# Mutating a minibinder against a nuclear transport factor 2 family protein

The surface this binder covers is a stretch of β-strands flanked by loops and part of a helix, where hydrophobic side chains lie among lysines and a few acidic residues. It belongs to a nuclear transport factor 2 family protein from Flavobacteriaceae. The binder is a helical minibinder of 63 residues.

Target sequence: MKHLFFIVFSLLCFIGISQNNNNANFIEKKLVTKTIKKYINGSSYNKLDVLEQVFAKEATLYLTIKGDLKIITPKEYVAFFKGEYGQSNGRIGKILSTVIHHDIATATVEILIPDRKLKFIDIFLLRKIENEWKIISKTATMQHL

Starting binder sequence: EEGYIGDYDQIEEASSAQARRMLDGLVRYFGDYPDVRATLARLQQRGSPRIRRILAEVRAAAQ

Predicted structure:
Amino acid sequence: MKHLFFIVFSLLCFIGISQNNNNANFIEKKLVTKTIKKYINGSSYNKLDVLEQVFAKEATLYLTIKGDLKIITPKEYVAFFKGEYGQSNGRIGKILSTVIHHDIATATVEILIPDRKLKFIDIFLLRKIENEWKIISKTATMQHL
Amino acid sequence: EEGYIGDYDQIEEASSAQARRMLDGLVRYFGDYPDVRATLARLQQRGSPRIRRILAEVRAAAQ
Repeated sequence: MKHLFFIVFSLLCFIGISQNNNNANFIEKKLVTKTIKKYINGSSYNKLDVLEQVFAKEATLYLTIKGDLKIITPKEYVAFFKGEYGQSNGRIGKILSTVIHHDIATATVEILIPDRKLKFIDIFLLRKIENEWKIISKTATMQHL
Repeated sequence: EEGYIGDYDQIEEASSAQARRMLDGLVRYFGDYPDVRATLARLQQRGSPRIRRILAEVRAAAQ
């Protein structure tokens, strides 16, 4: 009886530790998702302040511009968005994956601009900085259909 | 999961010209994507009368 109770108790502690780790990972995944959703909303509605805020200050974007790979800052990136603040520009986004390792993460996002026949796949590198998930780098590919 | 963020709201809020361009693009170029098919199905069943009409016209023109 004591040995069975000890074994069951040890297993319950093991399950509790595993559930606590899963809960922590689930919470961090929700927080990373929140950052990515702010990126999608900011870029879809021309909210340049929101879009810039989701990037770390020293973030870098590796984007193909007119056939050349360019390294640009978040400030330079948000300047590409010319539409009226808060108005839809027709971008829709889907989070394809997130992978989290403690205070770093990756996310892959599909962006469609249906009325321009454009598809982007964005890959984000994220870091938790001052208790907030920030994008530290982004690269992307574009397909014009 | 939920599919595309912003798809339903942006289509319903758009002018008829913009909505038609977005729906045409989705039907013609992204129609095989499972979440696009789900969005189009939802709009066909539960979309506004304006959007349902535009979607029907776009689908007819794509055939």

Every structure and binding effect here is computed, not measured. Each mutant is made from, and compared with, the baseline: the best design up to that point. All mutations are in the binder.

## 1. I5Q/L26D

Would I5Q/L26D bind more weakly than the starting design, or more strongly? Far more weakly, the prediction says.

The binder's loop residue Ile5 rests against target Lys37 and Ile40 and makes a backbone hydrogen bond to target Gly93. Leu26, in binder helix 2, touches target Pro114. The mutant cannot be placed reliably. Turning two hydrophobic contacts polar is a plausible cause, though their effects cannot be separated.

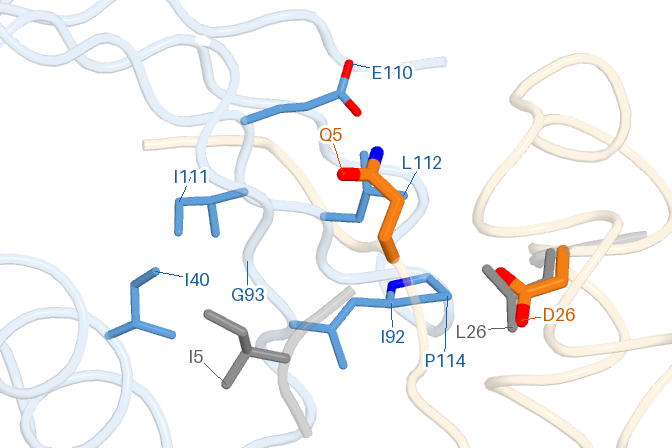
I5Q/L26D overlaid on the starting pose, with old side chains gray, new ones orange and target residues, including Ile40, Gly93 and Pro114, blue. The close-ups each come from a single predicted structure, whose polar contacts are dashed; the text follows the consensus of the predictions, so the two can differ.

## 2. L26F

Is L26F worth synthesizing if the goal is tighter binding? Yes, most likely: predicted binding improves greatly.

Binder Leu26 reaches only Pro114 on the target, whereas Phe26 also reaches Ile92. The larger ring probably spans these two hydrophobic side chains more fully. Binder Asp35 stops packing against target Lys94. This mutant becomes the baseline.

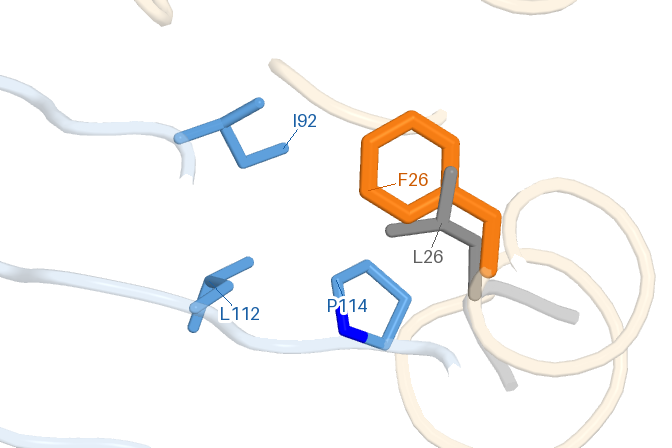
L26F with target Ile92, Leu112 and Pro114.

## 3. D9E

At a best estimate, does D9E strengthen, weaken or preserve binding? It is predicted to preserve it.

Neither aspartate nor glutamate makes a lasting target contact from this site in binder helix 1, and the charge stays the same. The baseline keeps Asp9.

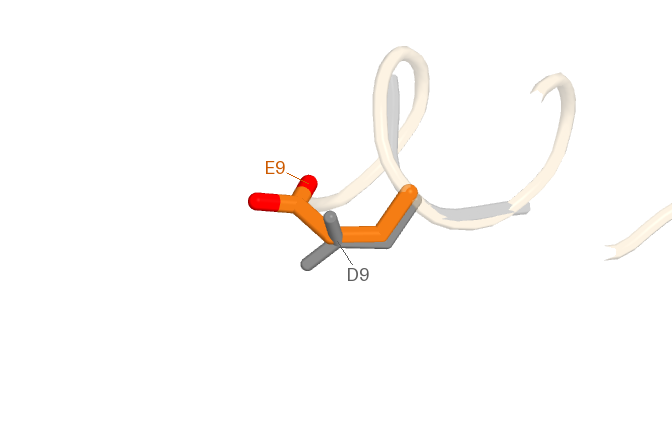
D9E, with no target residue near enough to show.

## 4. R21Q

True or false: R21Q would cost the binder some of its binding? True, and the predicted loss is large.

Arg21, in binder helix 2, lies against target Asp115 and forms a salt bridge with it. The shorter, neutral glutamine only grazes that residue, so lost reach and lost charge may both contribute. Arg21 stays.

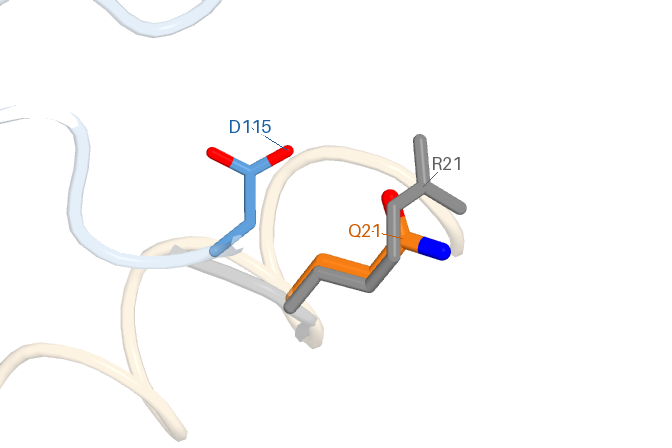
R21Q with target Asp115.

## 5. D7N/M22S

How might D7N/M22S affect recognition of the target? Predicted recognition suffers badly.

In binder helix 1, Asn7 touches target Ile92 just as Asp7 does. In helix 2, binder Met22 covers target Gly90 and Ile92, which the small, polar serine scarcely reaches. Binder Tyr4 also loses contacts with target Ile92, Glu110 and Leu112, and new contacts elsewhere evidently do not compensate. Losing methionine's bulk may loosen the interface, but either mutation could contribute.

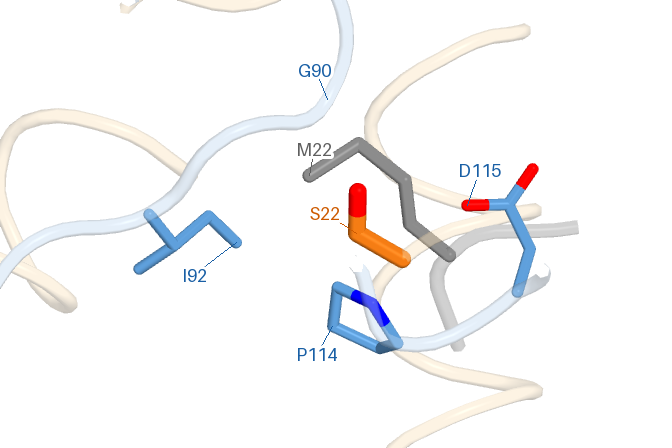
M22S with target Gly90, Ile92, Pro114 and Asp115.

## 6. Y4Q

Does Y4Q render the binder less effective? Yes, much less effective, according to the prediction.

From the binder's opening loop, Tyr4 lies across target Ile92, Gly93, Lys94, Glu110 and Leu112, hydrogen bonding to the glutamate. Gln4 holds no stable contact, the binder shifts, and the backbone bond from binder Ile5 to target Gly93 disappears. Tyrosine's broad ring and polar tip appear to anchor the loop on the strands.

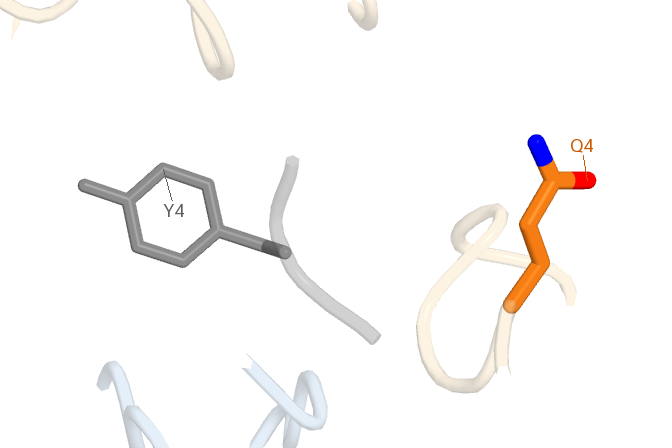
Y4Q, with the baseline binder overlaid on the mutant's pose.

## 7. D7N

Would D7N alone bind more weakly than the baseline, or more strongly? More weakly, by prediction.

Both side chains touch target Ile92, and the mutant even adds packing from binder Tyr33 and Asp35 to target Lys119 and Lys94, so the contacts do not explain the decline. It is smaller than the decline for D7N/M22S, which suggests that M22S carries its own cost.

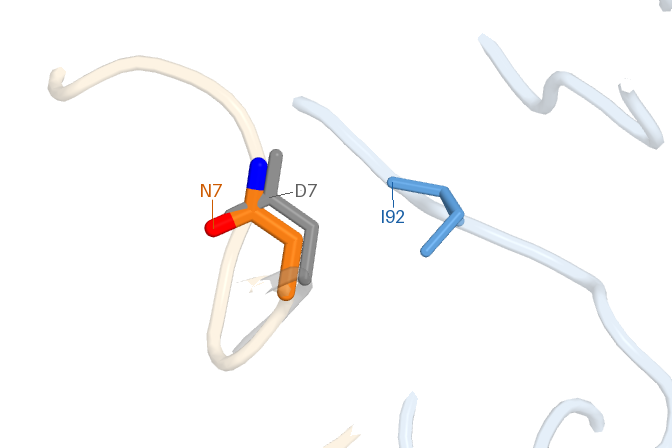
D7N with target Ile92.

## 8. Q10L

Is Q10L worth making for tighter binding? No, it is predicted to bind far worse.

Gln10, in binder helix 1, sits against target Tyr45 and Ser88 and hydrogen bonds to Ser88 and the backbone of target Arg91. Leucine keeps the packing and adds target Ile92, but its side chain cannot make either bond. This target loop seems to need a polar partner more than extra hydrophobic contact.

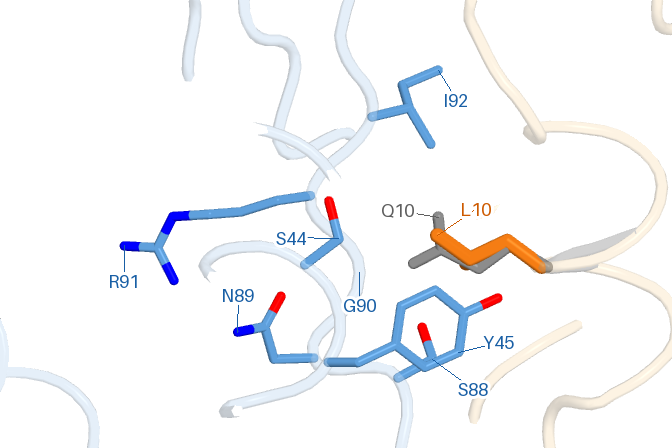
Q10L with target Tyr45, Ser88, Arg91 and Ile92.

## 9. I5V/Q10E

Is I5V/Q10E expected to strengthen, weaken or preserve binding? It weakens it sharply, by this estimate.

No dependable bound arrangement emerges. Valine shortens the binder side chain that meets target Lys37 and Ile95 in the baseline. Glutamate keeps the shape of binder Gln10 but adds a charge and cannot donate hydrogen bonds, which may suit the target's Ser88 loop poorly. Either mutation could be responsible.

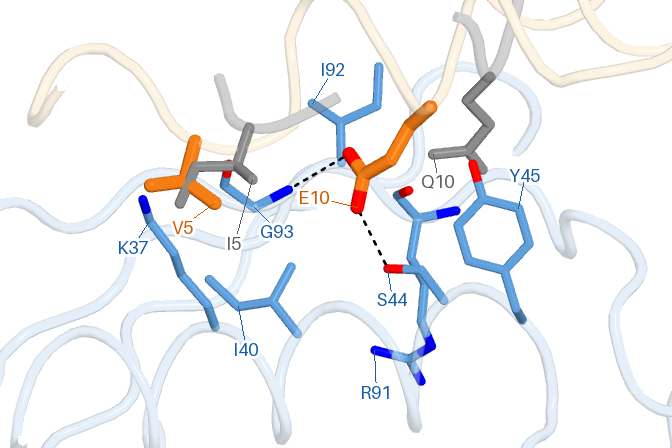
I5V/Q10E with target Lys37, Ile40, Tyr45, Arg91 and Gly93.

## 10. E13L/R21Q

True or false: E13L/R21Q would give up some binding? True; predicted binding falls a long way.

Leu13, in binder helix 1, loses the hydrogen bond that Glu13 makes to target Tyr45, and binder Gln21 again hardly reaches target Asp115. Since R21Q alone brings a large predicted loss, this mutant says little about E13L.

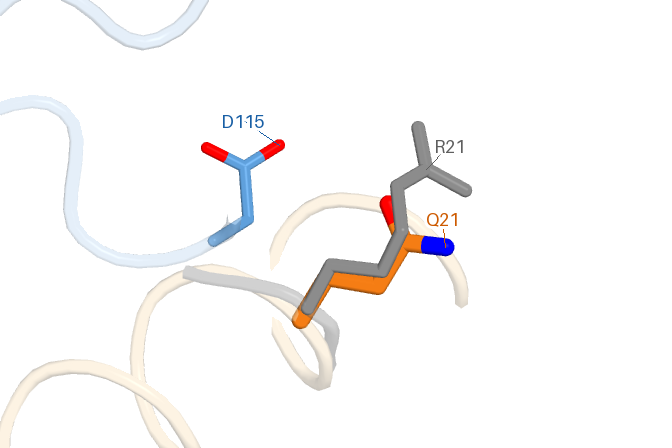
The R21Q site of E13L/R21Q, with target Asp115.

## 11. F26M/F30G

What does F26M/F30G do to recognition of the target? Recognition suffers severely in the prediction.

In the baseline, binder Phe26 covers target Ile92 and Pro114, while Phe30, in the following loop, covers target Leu112, Pro114 and Leu145. The mutant's position on the target is uncertain. Removing both rings probably uncovers much of this hydrophobic patch, and glycine may also loosen the loop.

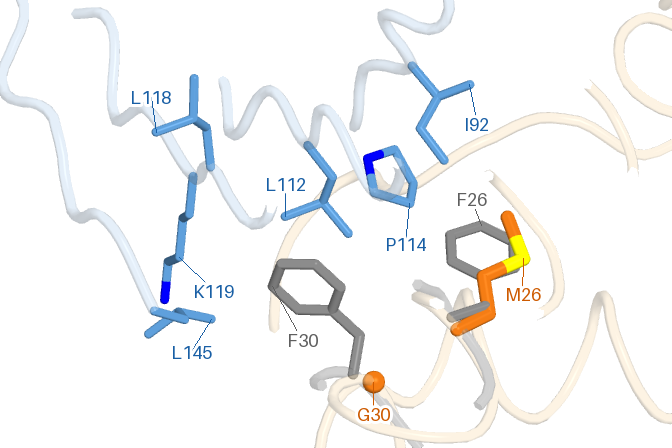
F26M/F30G overlaid on the baseline pose, with target Ile92, Leu112, Pro114 and Leu145.

## 12. Q10W/M22K

Does Q10W/M22K make the binder less effective? Yes, it is predicted to be far less effective.

With no trustworthy placement, the explanation is tentative. Tryptophan may be too bulky for the site where binder Gln10 makes its hydrogen bonds, and lysine puts a charge where binder Met22 meets target Gly90 and Ile92.

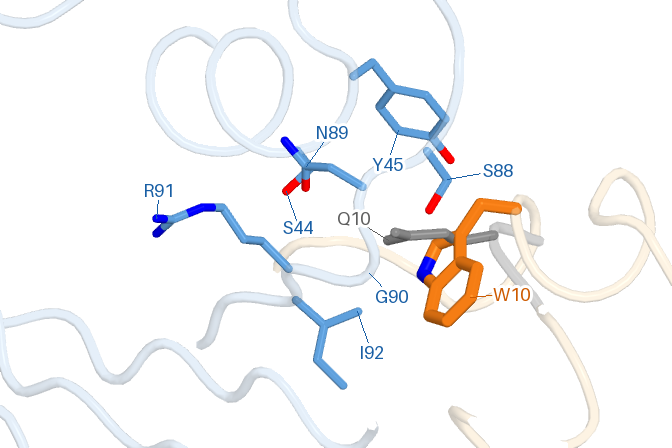
Q10W overlaid on the baseline pose, with target Tyr45, Ser88 and Arg91.

## 13. E1S/Y29L

Would E1S/Y29L bind more weakly than the baseline, or more strongly? Probably neither; the predictions are roughly equal.

The binder's first residue has little target contact to lose. In binder helix 2, Leu29 gives up tyrosine's hydrogen bond to target Lys117 but still lies against it and also reaches target Leu145. The salt bridge from binder Arg21 to target Asp115 disappears too, so that bridge alone may not explain R21Q. The baseline remains L26F.

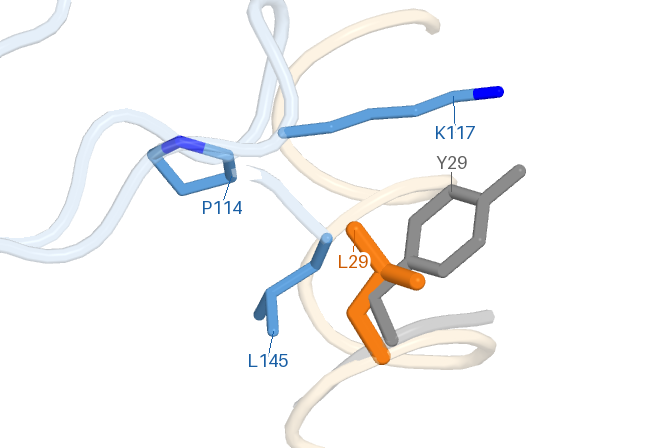
Y29L with target Pro114, Lys117 and Leu145.

## 14. Q10D/F30M

Is Q10D/F30M worth synthesizing for a tighter complex? No, its computed binding is much worse.

The mutant finds no convincing position on the target. Aspartate is shorter than binder Gln10 and lacks its donor group, while methionine replaces the flat ring lying on target Leu112, Pro114 and Leu145. Both are plausible liabilities, but neither is isolated.

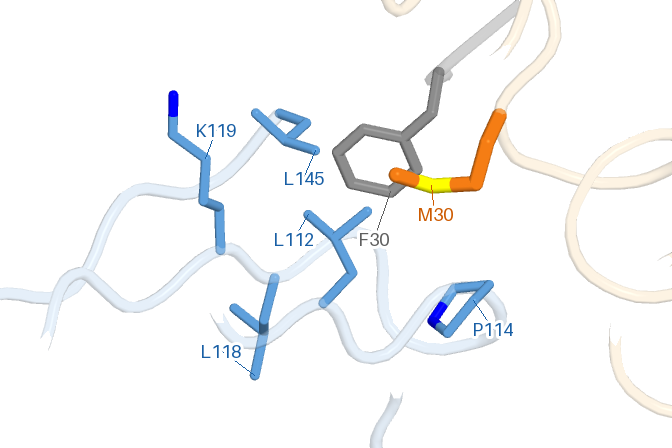
F30M with target Leu112, Pro114 and Leu145.

## 15. G3Q/V36Y

What is the best estimate for G3Q/V36Y: stronger, weaker or preserved binding? Far weaker, as modelled.

Val36, in binder helix 3, only brushes target Leu112. Tyr36 presses against target Glu110 and Leu112 and hydrogen bonds to Glu110 and Lys119, while binder position 3 stays marginal. However, the binder shifts, and its Tyr4 loses contacts with target Ile92, Glu110 and Leu112. The new tyrosine may compete for Tyr4's site, though G3Q could also disturb the loop.

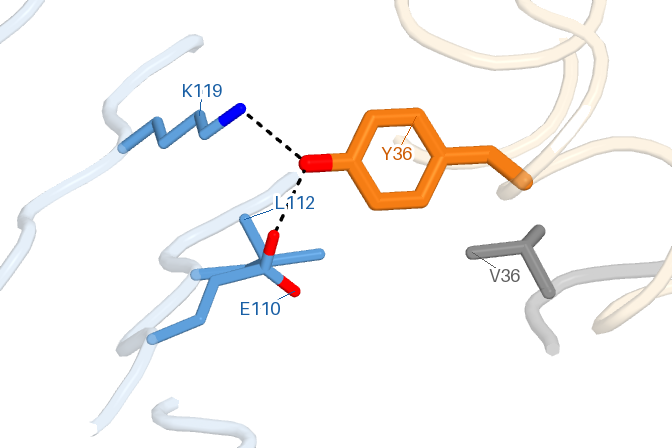
V36Y with target Glu110, Leu112 and Lys119.

## 16. G3E/I5V

True or false: G3E/I5V would cost some binding? True, with a large predicted loss.

Neither new residue keeps a stable target contact. Binder position 5 loses target Lys37 and Ile95 along with its backbone bond to Gly93, and binder Tyr4 again loses contacts on the strands. The opening loop may depend on glycine's backbone freedom, isoleucine's reach, or both.

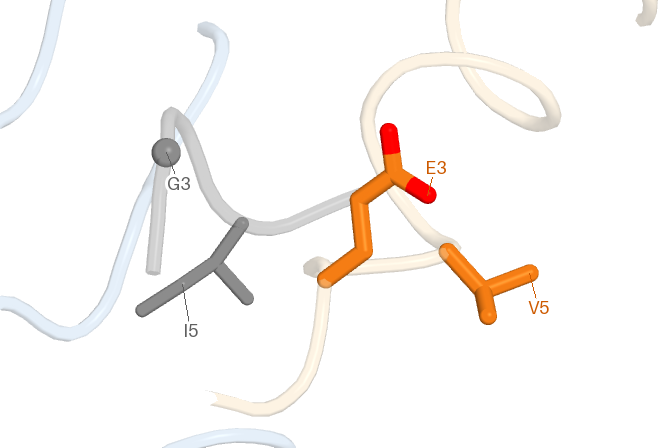
G3E/I5V, with the baseline binder overlaid on the mutant's pose.

## 17. D7L/F26Y

How might D7L/F26Y affect recognition of the target? Predicted recognition improves.

Binder Leu7 keeps the contact with target Ile92, plausibly matching that hydrophobic side chain better than aspartate does. Binder Tyr26 keeps a ring on target Pro114 but gives up Ile92, and binder Gln10 and Glu13 lose their contacts with target Tyr45. The contacts therefore do not readily explain the gain, and neither mutation can take sole credit. Both enter the baseline.

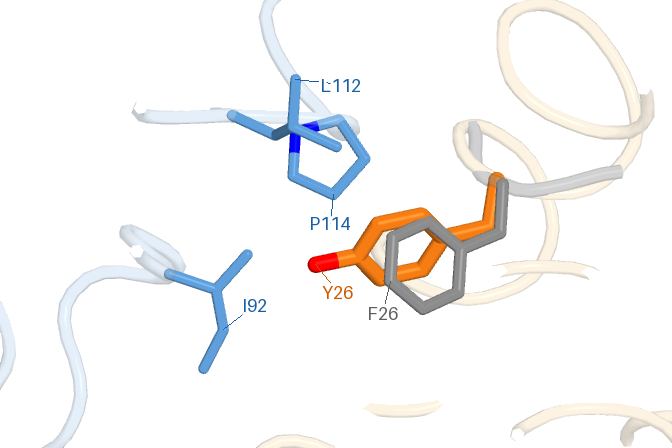
F26Y with target Ile92, Leu112 and Pro114.

## 18. I5V/D35E

Does I5V/D35E render the binder less effective? Yes, far less so, by prediction.

Binder Val5 keeps the backbone bond to target Gly93 but trades target Lys37 and Ile95 for Ile40. In binder helix 3, Glu35 keeps the salt bridge to target Lys94 and adds packing there. These modest changes hardly explain so large a drop. Every mutant containing I5V fares much worse, which casts suspicion on it, but it is never tested alone.

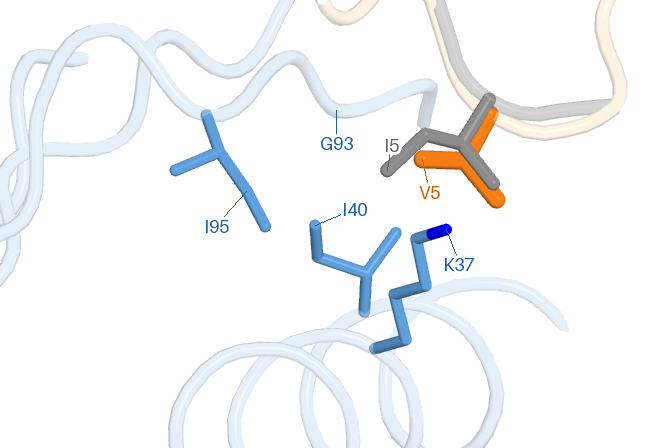
I5V with target Lys37, Ile40, Gly93 and Ile95.

## 19. Y29F

Would Y29F bind more weakly than the baseline, or more strongly? Probably neither; predicted binding is about equal.

In this baseline, binder Tyr29 leans on target Lys117 without a hydrogen bond. Phenylalanine does the same, so the hydroxyl appears dispensable. The baseline keeps Tyr29.

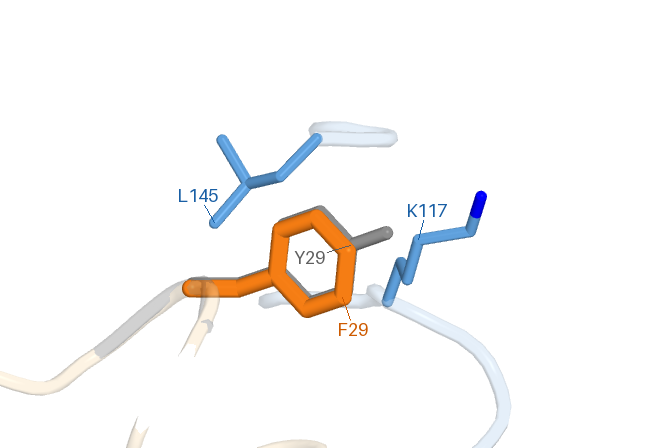
Y29F with target Lys117 and Leu145.

## What this target wants from a binder

The best design is mutant 17, which differs from the start by D7L/L26Y. It is predicted to bind far better than the start, with a confidently modelled interface.

Final binder sequence: EEGYIGLYDQIEEASSAQARRMLDGYVRYFGDYPDVRATLARLQQRGSPRIRRILAEVRAAAQ

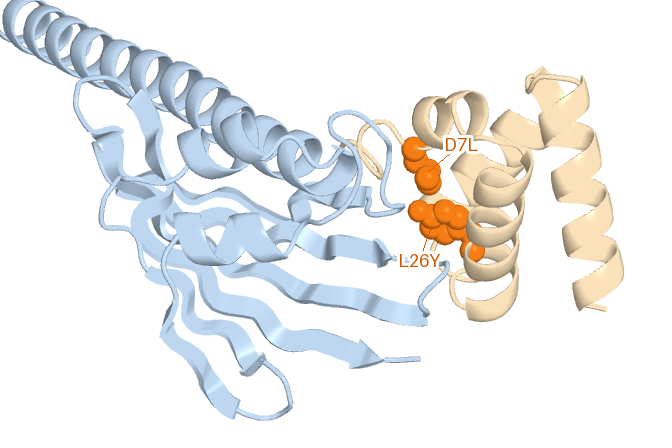
The final complex, with the target pale blue, the binder pale orange and the D7L/L26Y side chains as orange spheres.

The predictions favor hydrophobic cover over target Ile92, Leu112, Pro114 and Leu145. An aromatic ring at binder position 26 gives the clearest gain. In the best design it is tyrosine, accompanied by Leu7 and Phe30.

They also favor keeping binder Tyr4 across the strands and bonded to target Glu110, with binder Ile5 pairing its backbone with target Gly93. Binder position 10 does best as glutamine, bonded to target Ser88 and the Arg91 backbone. Binder Arg21 and Met22 look worth retaining, although neither holds a steady contact in the final model. Binder Gln18, Tyr33 and Asp35 add polar contacts with target Ser88, Lys119 and Lys94, respectively, but their separate value is untested. Binder positions 9 and 29 tolerate the substitutions tried.

The predictions argue against making the binder's hydrophobic anchors small or strongly polar, trading its Gln10 hydrogen bonds for packing, or crowding its Tyr4. In these mutants, new contacts do not make up for dislodging that tyrosine.